Student: The target is a PIN domain-containing protein from Nitrospirota: MPASAKASWPPISRIRKRKKPMKMLILDSYALLCLFDKKRKAEKDAVMKYLEDAGRGKIKLYISKINEGEVFYKLYKYFGEEIATGFRADLKRGMFPLHVVSVNDKRVDDASVIKAKYPVSYADAFCIELAKDMNLPVVTGDPEFASVRELITVQPLVD

The starting binder is a nanobody, numbered sequentially along its chain: QVQLQESGGGLVQPGGSLRLSCAASGFTISDVVMRWYRQAPGEEREFVAFIIPIGNRINYADSVKGRFTISRDNGKNTLYLQMNSLKPEDTAVYFCVAMLGFGDSSWGQGTQVTVSS

Modelled complex:
Amino acid sequence: MPASAKASWPPISRIRKRKKPMKMLILDSYALLCLFDKKRKAEKDAVMKYLEDAGRGKIKLYISKINEGEVFYKLYKYFGEEIATGFRADLKRGMFPLHVVSVNDKRVDDASVIKAKYPVSYADAFCIELAKDMNLPVVTGDPEFASVRELITVQPLVD
Amino acid sequence: QVQLQESGGGLVQPGGSLRLSCAASGFTISDVVMRWYRQAPGEEREFVAFIIPIGNRINYADSVKGRFTISRDNGKNTLYLQMNSLKPEDTAVYFCVAMLGFGDSSWGQGTQVTVSS
């Protein structure tokens, strides 16, 4: 018997591809809002590629519920209720393969310490807290994150 | 310079059809949220339809769902509104709108649609 013919050694094309470790990233509100801004075409294209890769299972994307709420109210204010509610519904339906992470008391406590120590908005402090807690990079083009590069990994949307 | 020019309006009988066009210049229509609004005399402006560049998501006001179709031709940089089964309550000036960013939108001059028996 060919030693591996039955138990296993099909031609290399039949060997299941070895799954690389899943890359996991956090997006902030800046990143999602690029999808709606003509002036940020290159960053929009980068976010679209992250979303495509996540939809194919190559990566996993997270956002704090606080930052999802920021996206919602800015869309509501500037694009209207229909677009804001439709986007939120599409997010829930997996049209955007992006995991929304809820906020509990511990996250609020930890984010408030970050807000006290760094010159960031309170909403950004929740993004930073999530990145610190999960030990994951934040992908953003928001320059405010420059102040926290010693605390978390910050990856630009475009080089 | 961003410009939008609507055309294709006119007088039509109930049950009839019209196709509105909105020629765009100064930007690429597939990059932005494009919308149709309408305004009847003495009334506030009313949402009709939009198309979002992300996934080509389309949505309609309930009053036009199933009768109107928004579309675009990227080669001509033109947005369309196909209006079928027209009713007297569809009588309005129809506006094409480009949502260029946050607090940055551009409106066409509008085209009149009149549906009368």

How does it sit?

Tutor: The structures, and every verdict on whether binding rises, falls or holds, come from computation rather than measurement. The nanobody covers a mostly helical surface. Its CDR3 sets Phe102 among target Leu33, Phe36, Lys74, Leu75, Tyr78 and Phe79, while CDR2 sets Ile54 against a neighbouring hydrophobic patch. Binder Asp31 and Arg57 form salt bridges with target Lys41 and Asp90. This design is our first parent, the best so far against which a candidate is compared.

Student: In CDR1, Ser30 only grazes target Lys44. Does S30L damage the interface?

Tutor: No, predicted binding holds about level, and the parent stays. Leu30 finds no lasting contact, so its extra hydrophobic surface probably has nothing to bury against.

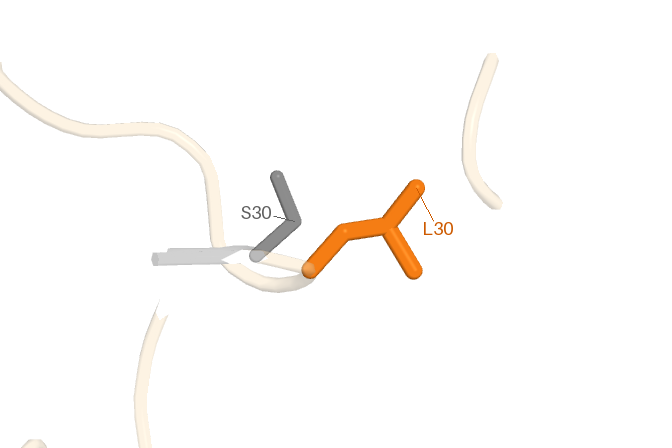
S30L, with no target residue near enough to draw; close-ups show old side chains in gray, new ones in orange and target residues in blue. Here and below, any dashes link polar atoms that lie close in one sampled model; the text goes by what most predictions agree on, which may be fewer bonds.

Student: Arg57 in CDR2 pairs with target Asp90, though it also lies near the positive Arg93. How does R57Y bind compared with the parent?

Tutor: More weakly, by prediction, and it has no reliable placement on the target. Tyrosine cannot form the salt bridge, which probably matters more than relief from the nearby like charge.

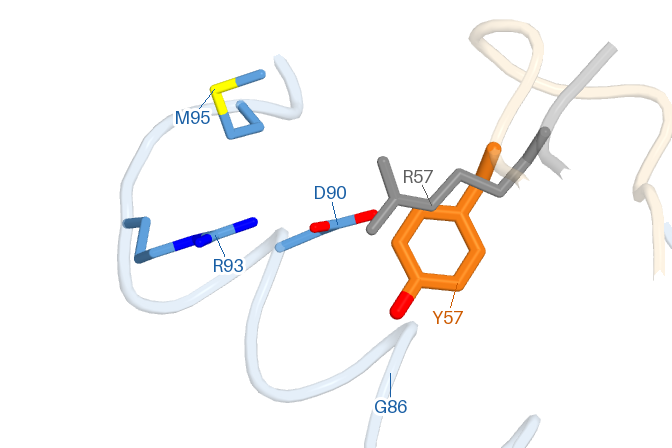
R57Y beside target Gly86, Asp90, Arg93 and Met95.

Student: Ile54 rests on target Leu35, Phe36, Met48 and Phe96, and Phe102 fills its largely aromatic site. Where does I54V+F102Q rank?

Tutor: Below the parent in predicted binding, with its pose uncertain. Valine shortens one hydrophobic contact and glutamine makes the other polar. Either could be responsible.

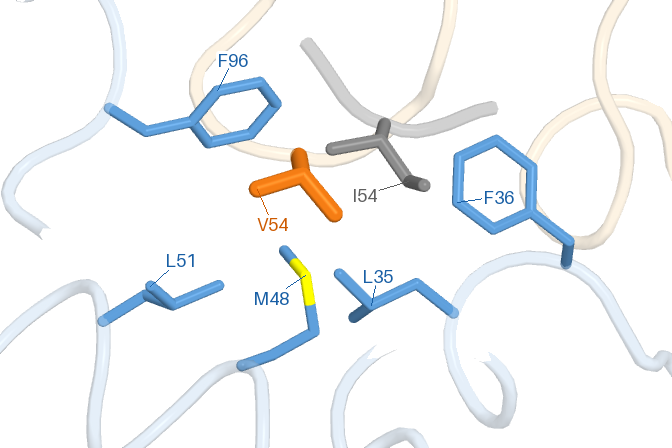
I54V with target Leu35, Phe36, Met48, Leu51 and Phe96.

Student: In CDR3, Met99 leans on target Phe79, and Gly103 brushes Tyr78. Does M99F+G103R harm the interface?

Tutor: Yes, binding likely suffers, and no dependable pose emerges. A rigid ring replaces a flexible chain while a long, charged residue replaces glycine. Both might crowd the loop, but their effects can't be separated.

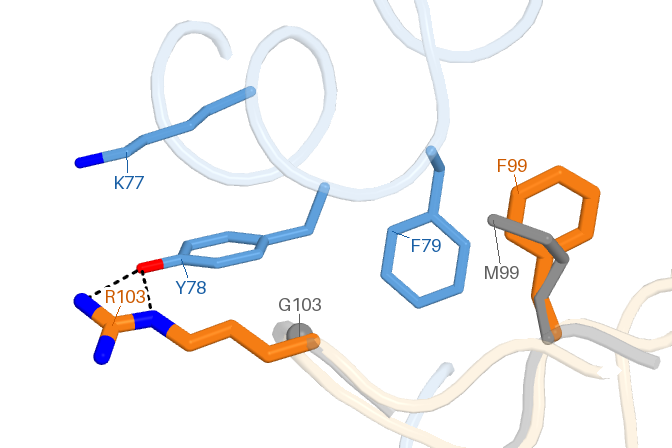
M99F+G103R near target Lys77, Tyr78 and Phe79.

Student: Gly101, also in CDR3, lightly touches target Phe36, Asp37 and Phe79. How does G101R compare?

Tutor: It is expected to bind more weakly than the parent, and its placement is unclear. Arginine might seem a partner for Asp37, but there may be no room for it, and target Lys38 and Lys39 put positive charge nearby.

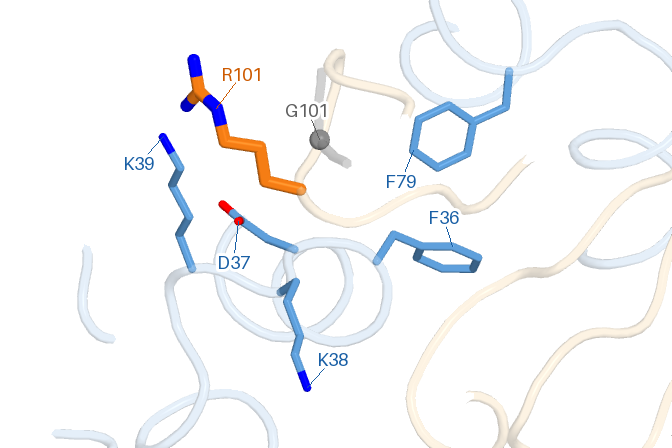
G101R among target Phe36, Asp37, Lys38, Lys39 and Phe79.

Student: Take Ile54 on its hydrophobic patch again, and Gly103 beside target Tyr78. How should I54L+G103L be ranked?

Tutor: Below the parent, as modelled, without a trustworthy pose. Leucine keeps position 54 hydrophobic but moves its branch point, and at 103 it adds bulk. Either edit, or both, could spoil the fit.

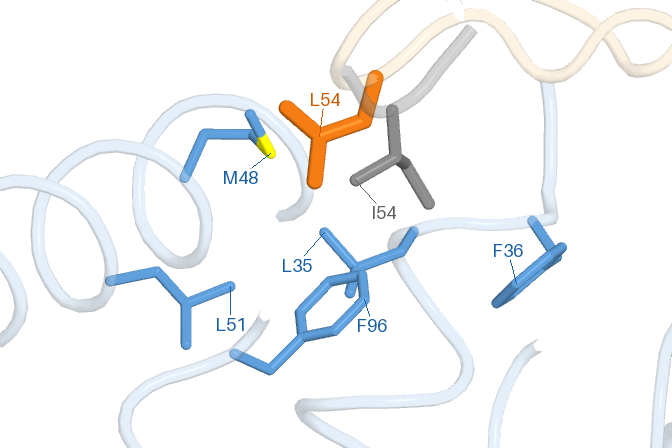
I54L laid onto the parent's pose, with target Leu35, Phe36, Met48, Leu51 and Phe96.

Student: Leu100 in CDR3 lies against target Lys38, and their backbones share a hydrogen bond. Phe102 reaches target Phe36, Tyr78 and Phe79. Does L100F+F102M hurt binding?

Tutor: Yes, it likely does, and the binding position is unresolved. Both replacements are hydrophobic, so shape may matter here as well as oiliness, though neither edit can be singled out.

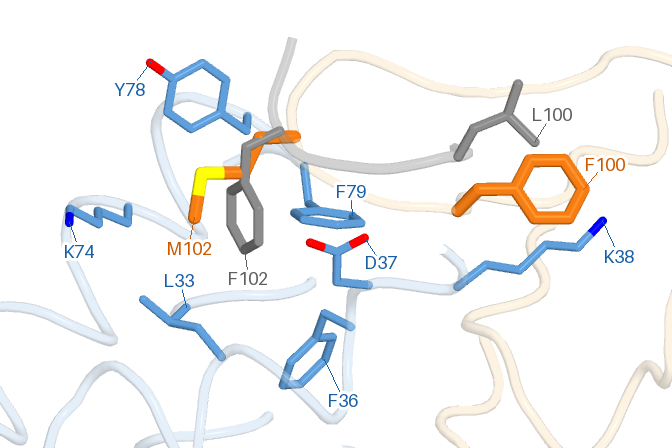
L100F+F102M with target Leu33, Phe36, Asp37, Lys38, Lys74, Tyr78 and Phe79.

Student: In CDR2, Phe50 sits against target Glu82 and Ile83, while Pro53 just reaches Lys44. How does F50D+P53F bind?

Tutor: Far more tightly, by prediction, so it becomes the parent. Phe53 settles against target Leu35, Phe36 and Lys44, while Asp50 only skims Ile83. Some packing disappears: binder Asp31 on Lys41, framework Phe47 on Glu82, and Arg57 on Asp90, although both salt bridges survive. Burying the new ring is a plausible gain, but neither edit appears alone, so the credit belongs to the pair.

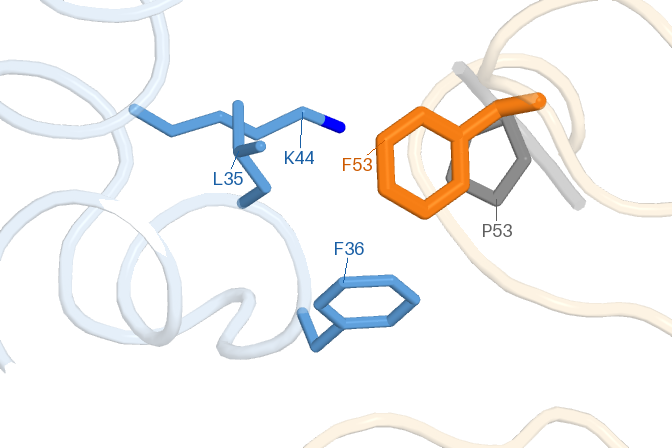
P53F against target Leu35, Phe36 and Lys44.

Student: In this parent, Ile54 contacts target Leu35, Phe36 and Phe96. Where does I54R rank?

Tutor: Below it in the predictions. Arg54 leaves those residues and merely brushes Met48, and binder Asp31 loses its salt bridge to Lys41. A charged side chain seems a poor match for this hydrophobic patch.

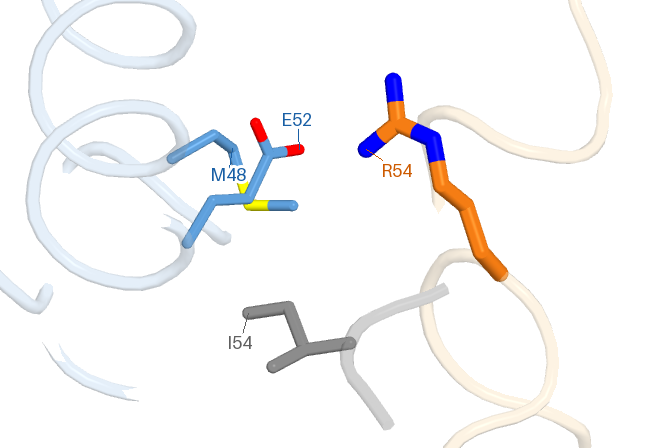
I54R near target Met48 and Glu52, with the old binder laid onto the new pose.

Student: Val33 in CDR1 touches target Phe36 and Phe79. Is V33I damaging?

Tutor: No, it likely benefits binding, and it joins the parent. Ile33 keeps both contacts and also reaches target Ile83, though binder Phe102 loses touch with Leu75. The extra methyl group probably fills a small gap while preserving valine's branched shape.

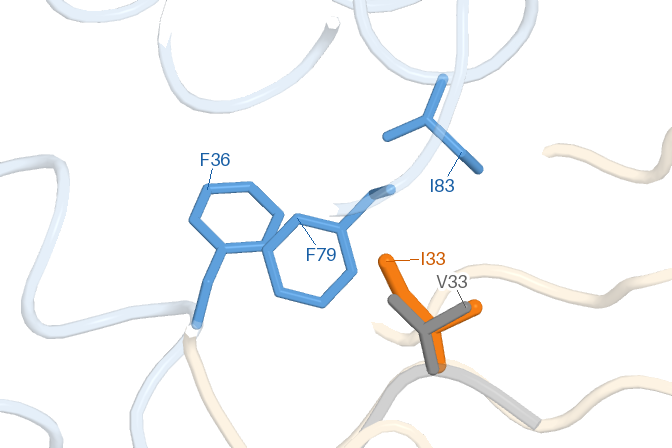
V33I with target Phe36, Phe79 and Ile83.

Student: Asp31 in CDR1 now has a salt bridge to target Lys41 and a backbone hydrogen bond with Lys44. Phe102 keeps its aromatic neighbours and also meets Asp37. How does D31F+F102S compare?

Tutor: Predicted binding is far weaker, with no convincing pose. The candidate gives up both a charge pair and a well-surrounded ring, and how the loss divides between them is unknown.

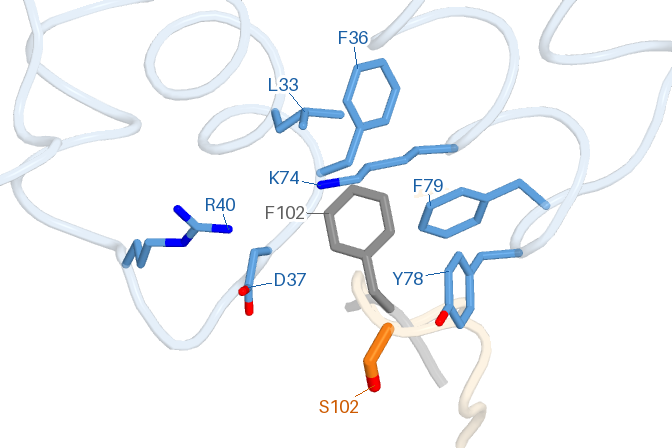
F102S laid onto the parent's pose, with target Leu33, Phe36, Asp37, Arg40, Lys74, Tyr78 and Phe79.

Student: How should D31S alone be ranked, given the same contacts with target Lys41 and Lys44?

Tutor: Below the parent, as computed. Ser31 retains the backbone hydrogen bond with Lys44 but cannot make the salt bridge. That suggests the negative charge itself is useful beside these lysines.

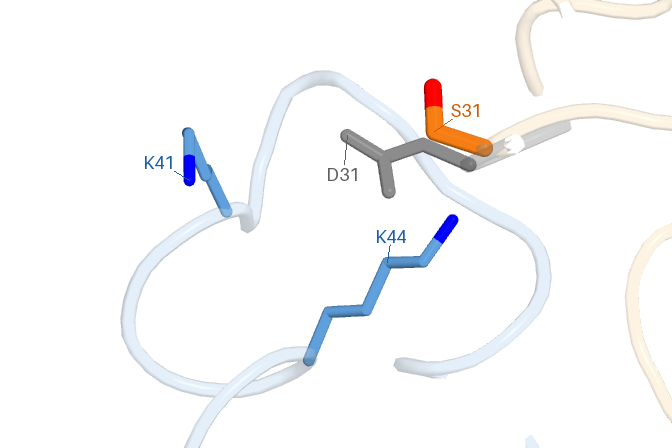
D31S beside target Lys41 and Lys44.

Student: Phe53 rests on target Leu35 and Phe36. Arg57 pairs with Asp90, and now also lies against Gly86 and hydrogen-bonds to its backbone. Does F53R+R57Y damage the interface?

Tutor: Yes, predicted binding suffers badly, and the pose is in doubt. R57Y already cost an earlier parent, so it probably contributes. Putting a charge beside hydrophobic residues at 53 may add to the loss, but that edit isn't isolated.

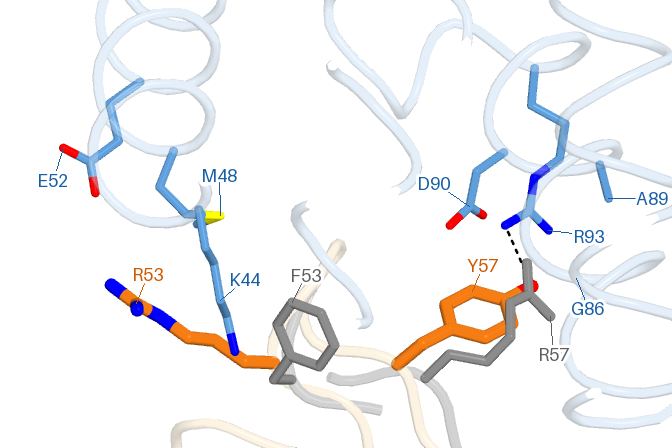
F53R+R57Y with target Lys44, Met48, Glu52, Gly86, Ala89, Asp90 and Arg93.

Student: Gly55 in CDR2 has no stable contact with the target. How does G55L bind?

Tutor: More tightly in the model, making it the new parent. Leu55 packs against target Phe36 and Phe87, and binder Asp31 gains a salt bridge to Lys44. In exchange, binder Phe53 comes off Leu35 and Phe36, and Arg57 loses its hydrogen bond to Gly86. Covering more aromatic surface with leucine appears to outweigh those losses.

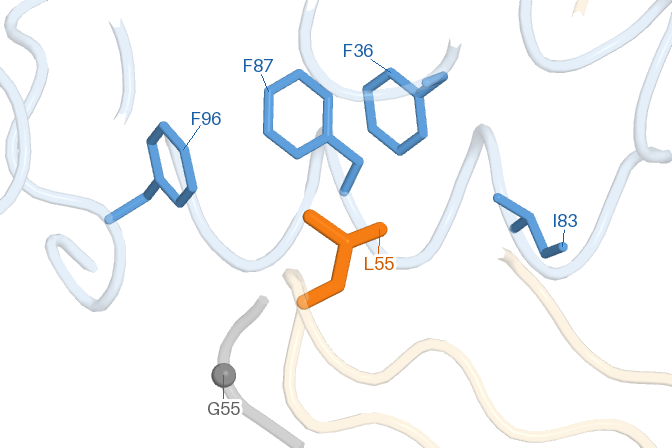
G55L among target Phe36, Ile83, Phe87 and Phe96.

Student: Gly103 still makes only glancing contact with target Tyr78. Where does G103S rank?

Tutor: Far below the parent in predicted binding. Ser103 touches Tyr78 just as lightly, so the contacts don't explain the drop. Perhaps the loop needs a backbone shape that glycine adopts most easily, which would also fit the candidates carrying arginine or leucine here.

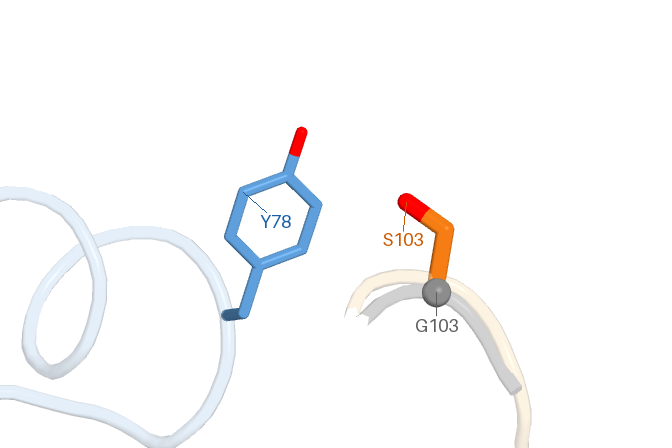
G103S next to target Tyr78.

Student: Arg57 lies against target Gly86 and bridges to Asp90, with Arg93 still close. Does R57T harm binding?

Tutor: Yes, the predicted loss is large. Thr57 hardly reaches Asp90, the binder shifts, and its Asp31 loses the salt bridge to Lys44. Like tyrosine, threonine lacks the positive charge, so arginine's pairing probably helps hold the whole binder in position.

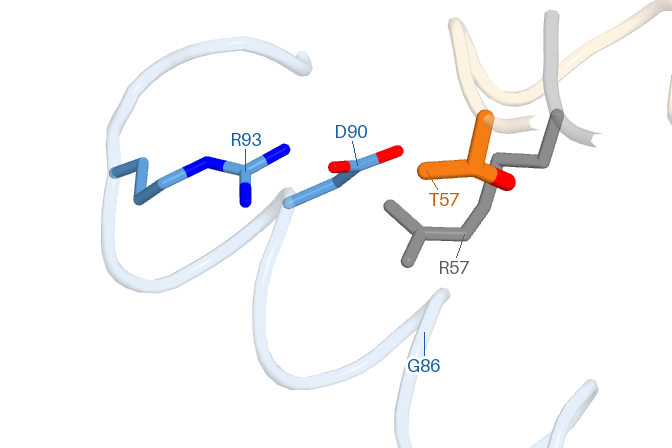
R57T with target Gly86, Asp90 and Arg93.

Student: Which design is best overall?

Tutor: The one carrying V33I+F50D+P53F+G55L, which has a confidently modelled interface and is predicted to bind far better than the start: QVQLQESGGGLVQPGGSLRLSCAASGFTISDVIMRWYRQAPGEEREFVADIIFILNRINYADSVKGRFTISRDNGKNTLYLQMNSLKPEDTAVYFCVAMLGFGDSSWGQGTQVTVSS

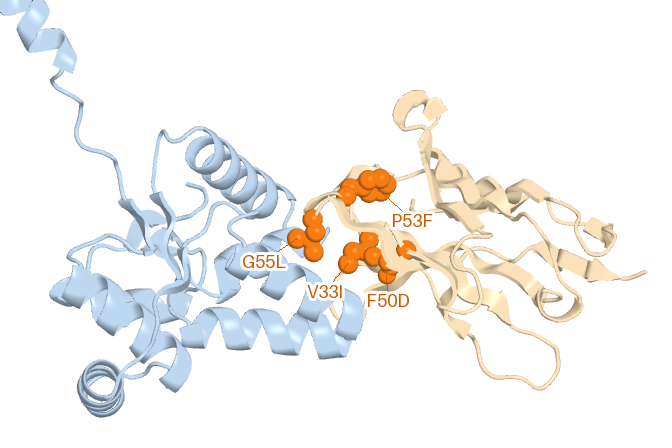
The final complex, with the target pale blue, the binder pale orange and side chains that differ from the start as orange spheres.

Student: So what does this target want from a binder?

Tutor: The predictions favor hydrophobic side chains fitted around target Phe36 and Phe79. Binder Ile33 covers Phe79 and Ile83, Ile54 covers Leu35, Phe36 and Met48, and Leu55 reaches Phe36 and Phe87. Phe102 has the broadest contacts, and every candidate replacing it fares worse, though always with a second edit. Asp50 and Phe53 are favored as a pair, yet neither packs firmly in the final model, so their role stays uncertain.

Around that core, the predictions favor a negative Asp31 facing the target's lysines and a long, positive Arg57 reaching Asp90. Backbone hydrogen bonds from binder Leu100 to Lys38, and from Arg35 to the main chain of Phe79, persist in the final design. The edits to avoid are those that remove the charge at 31 or 57, put arginine at 54 or 101, or replace Gly103, even with something as small as serine.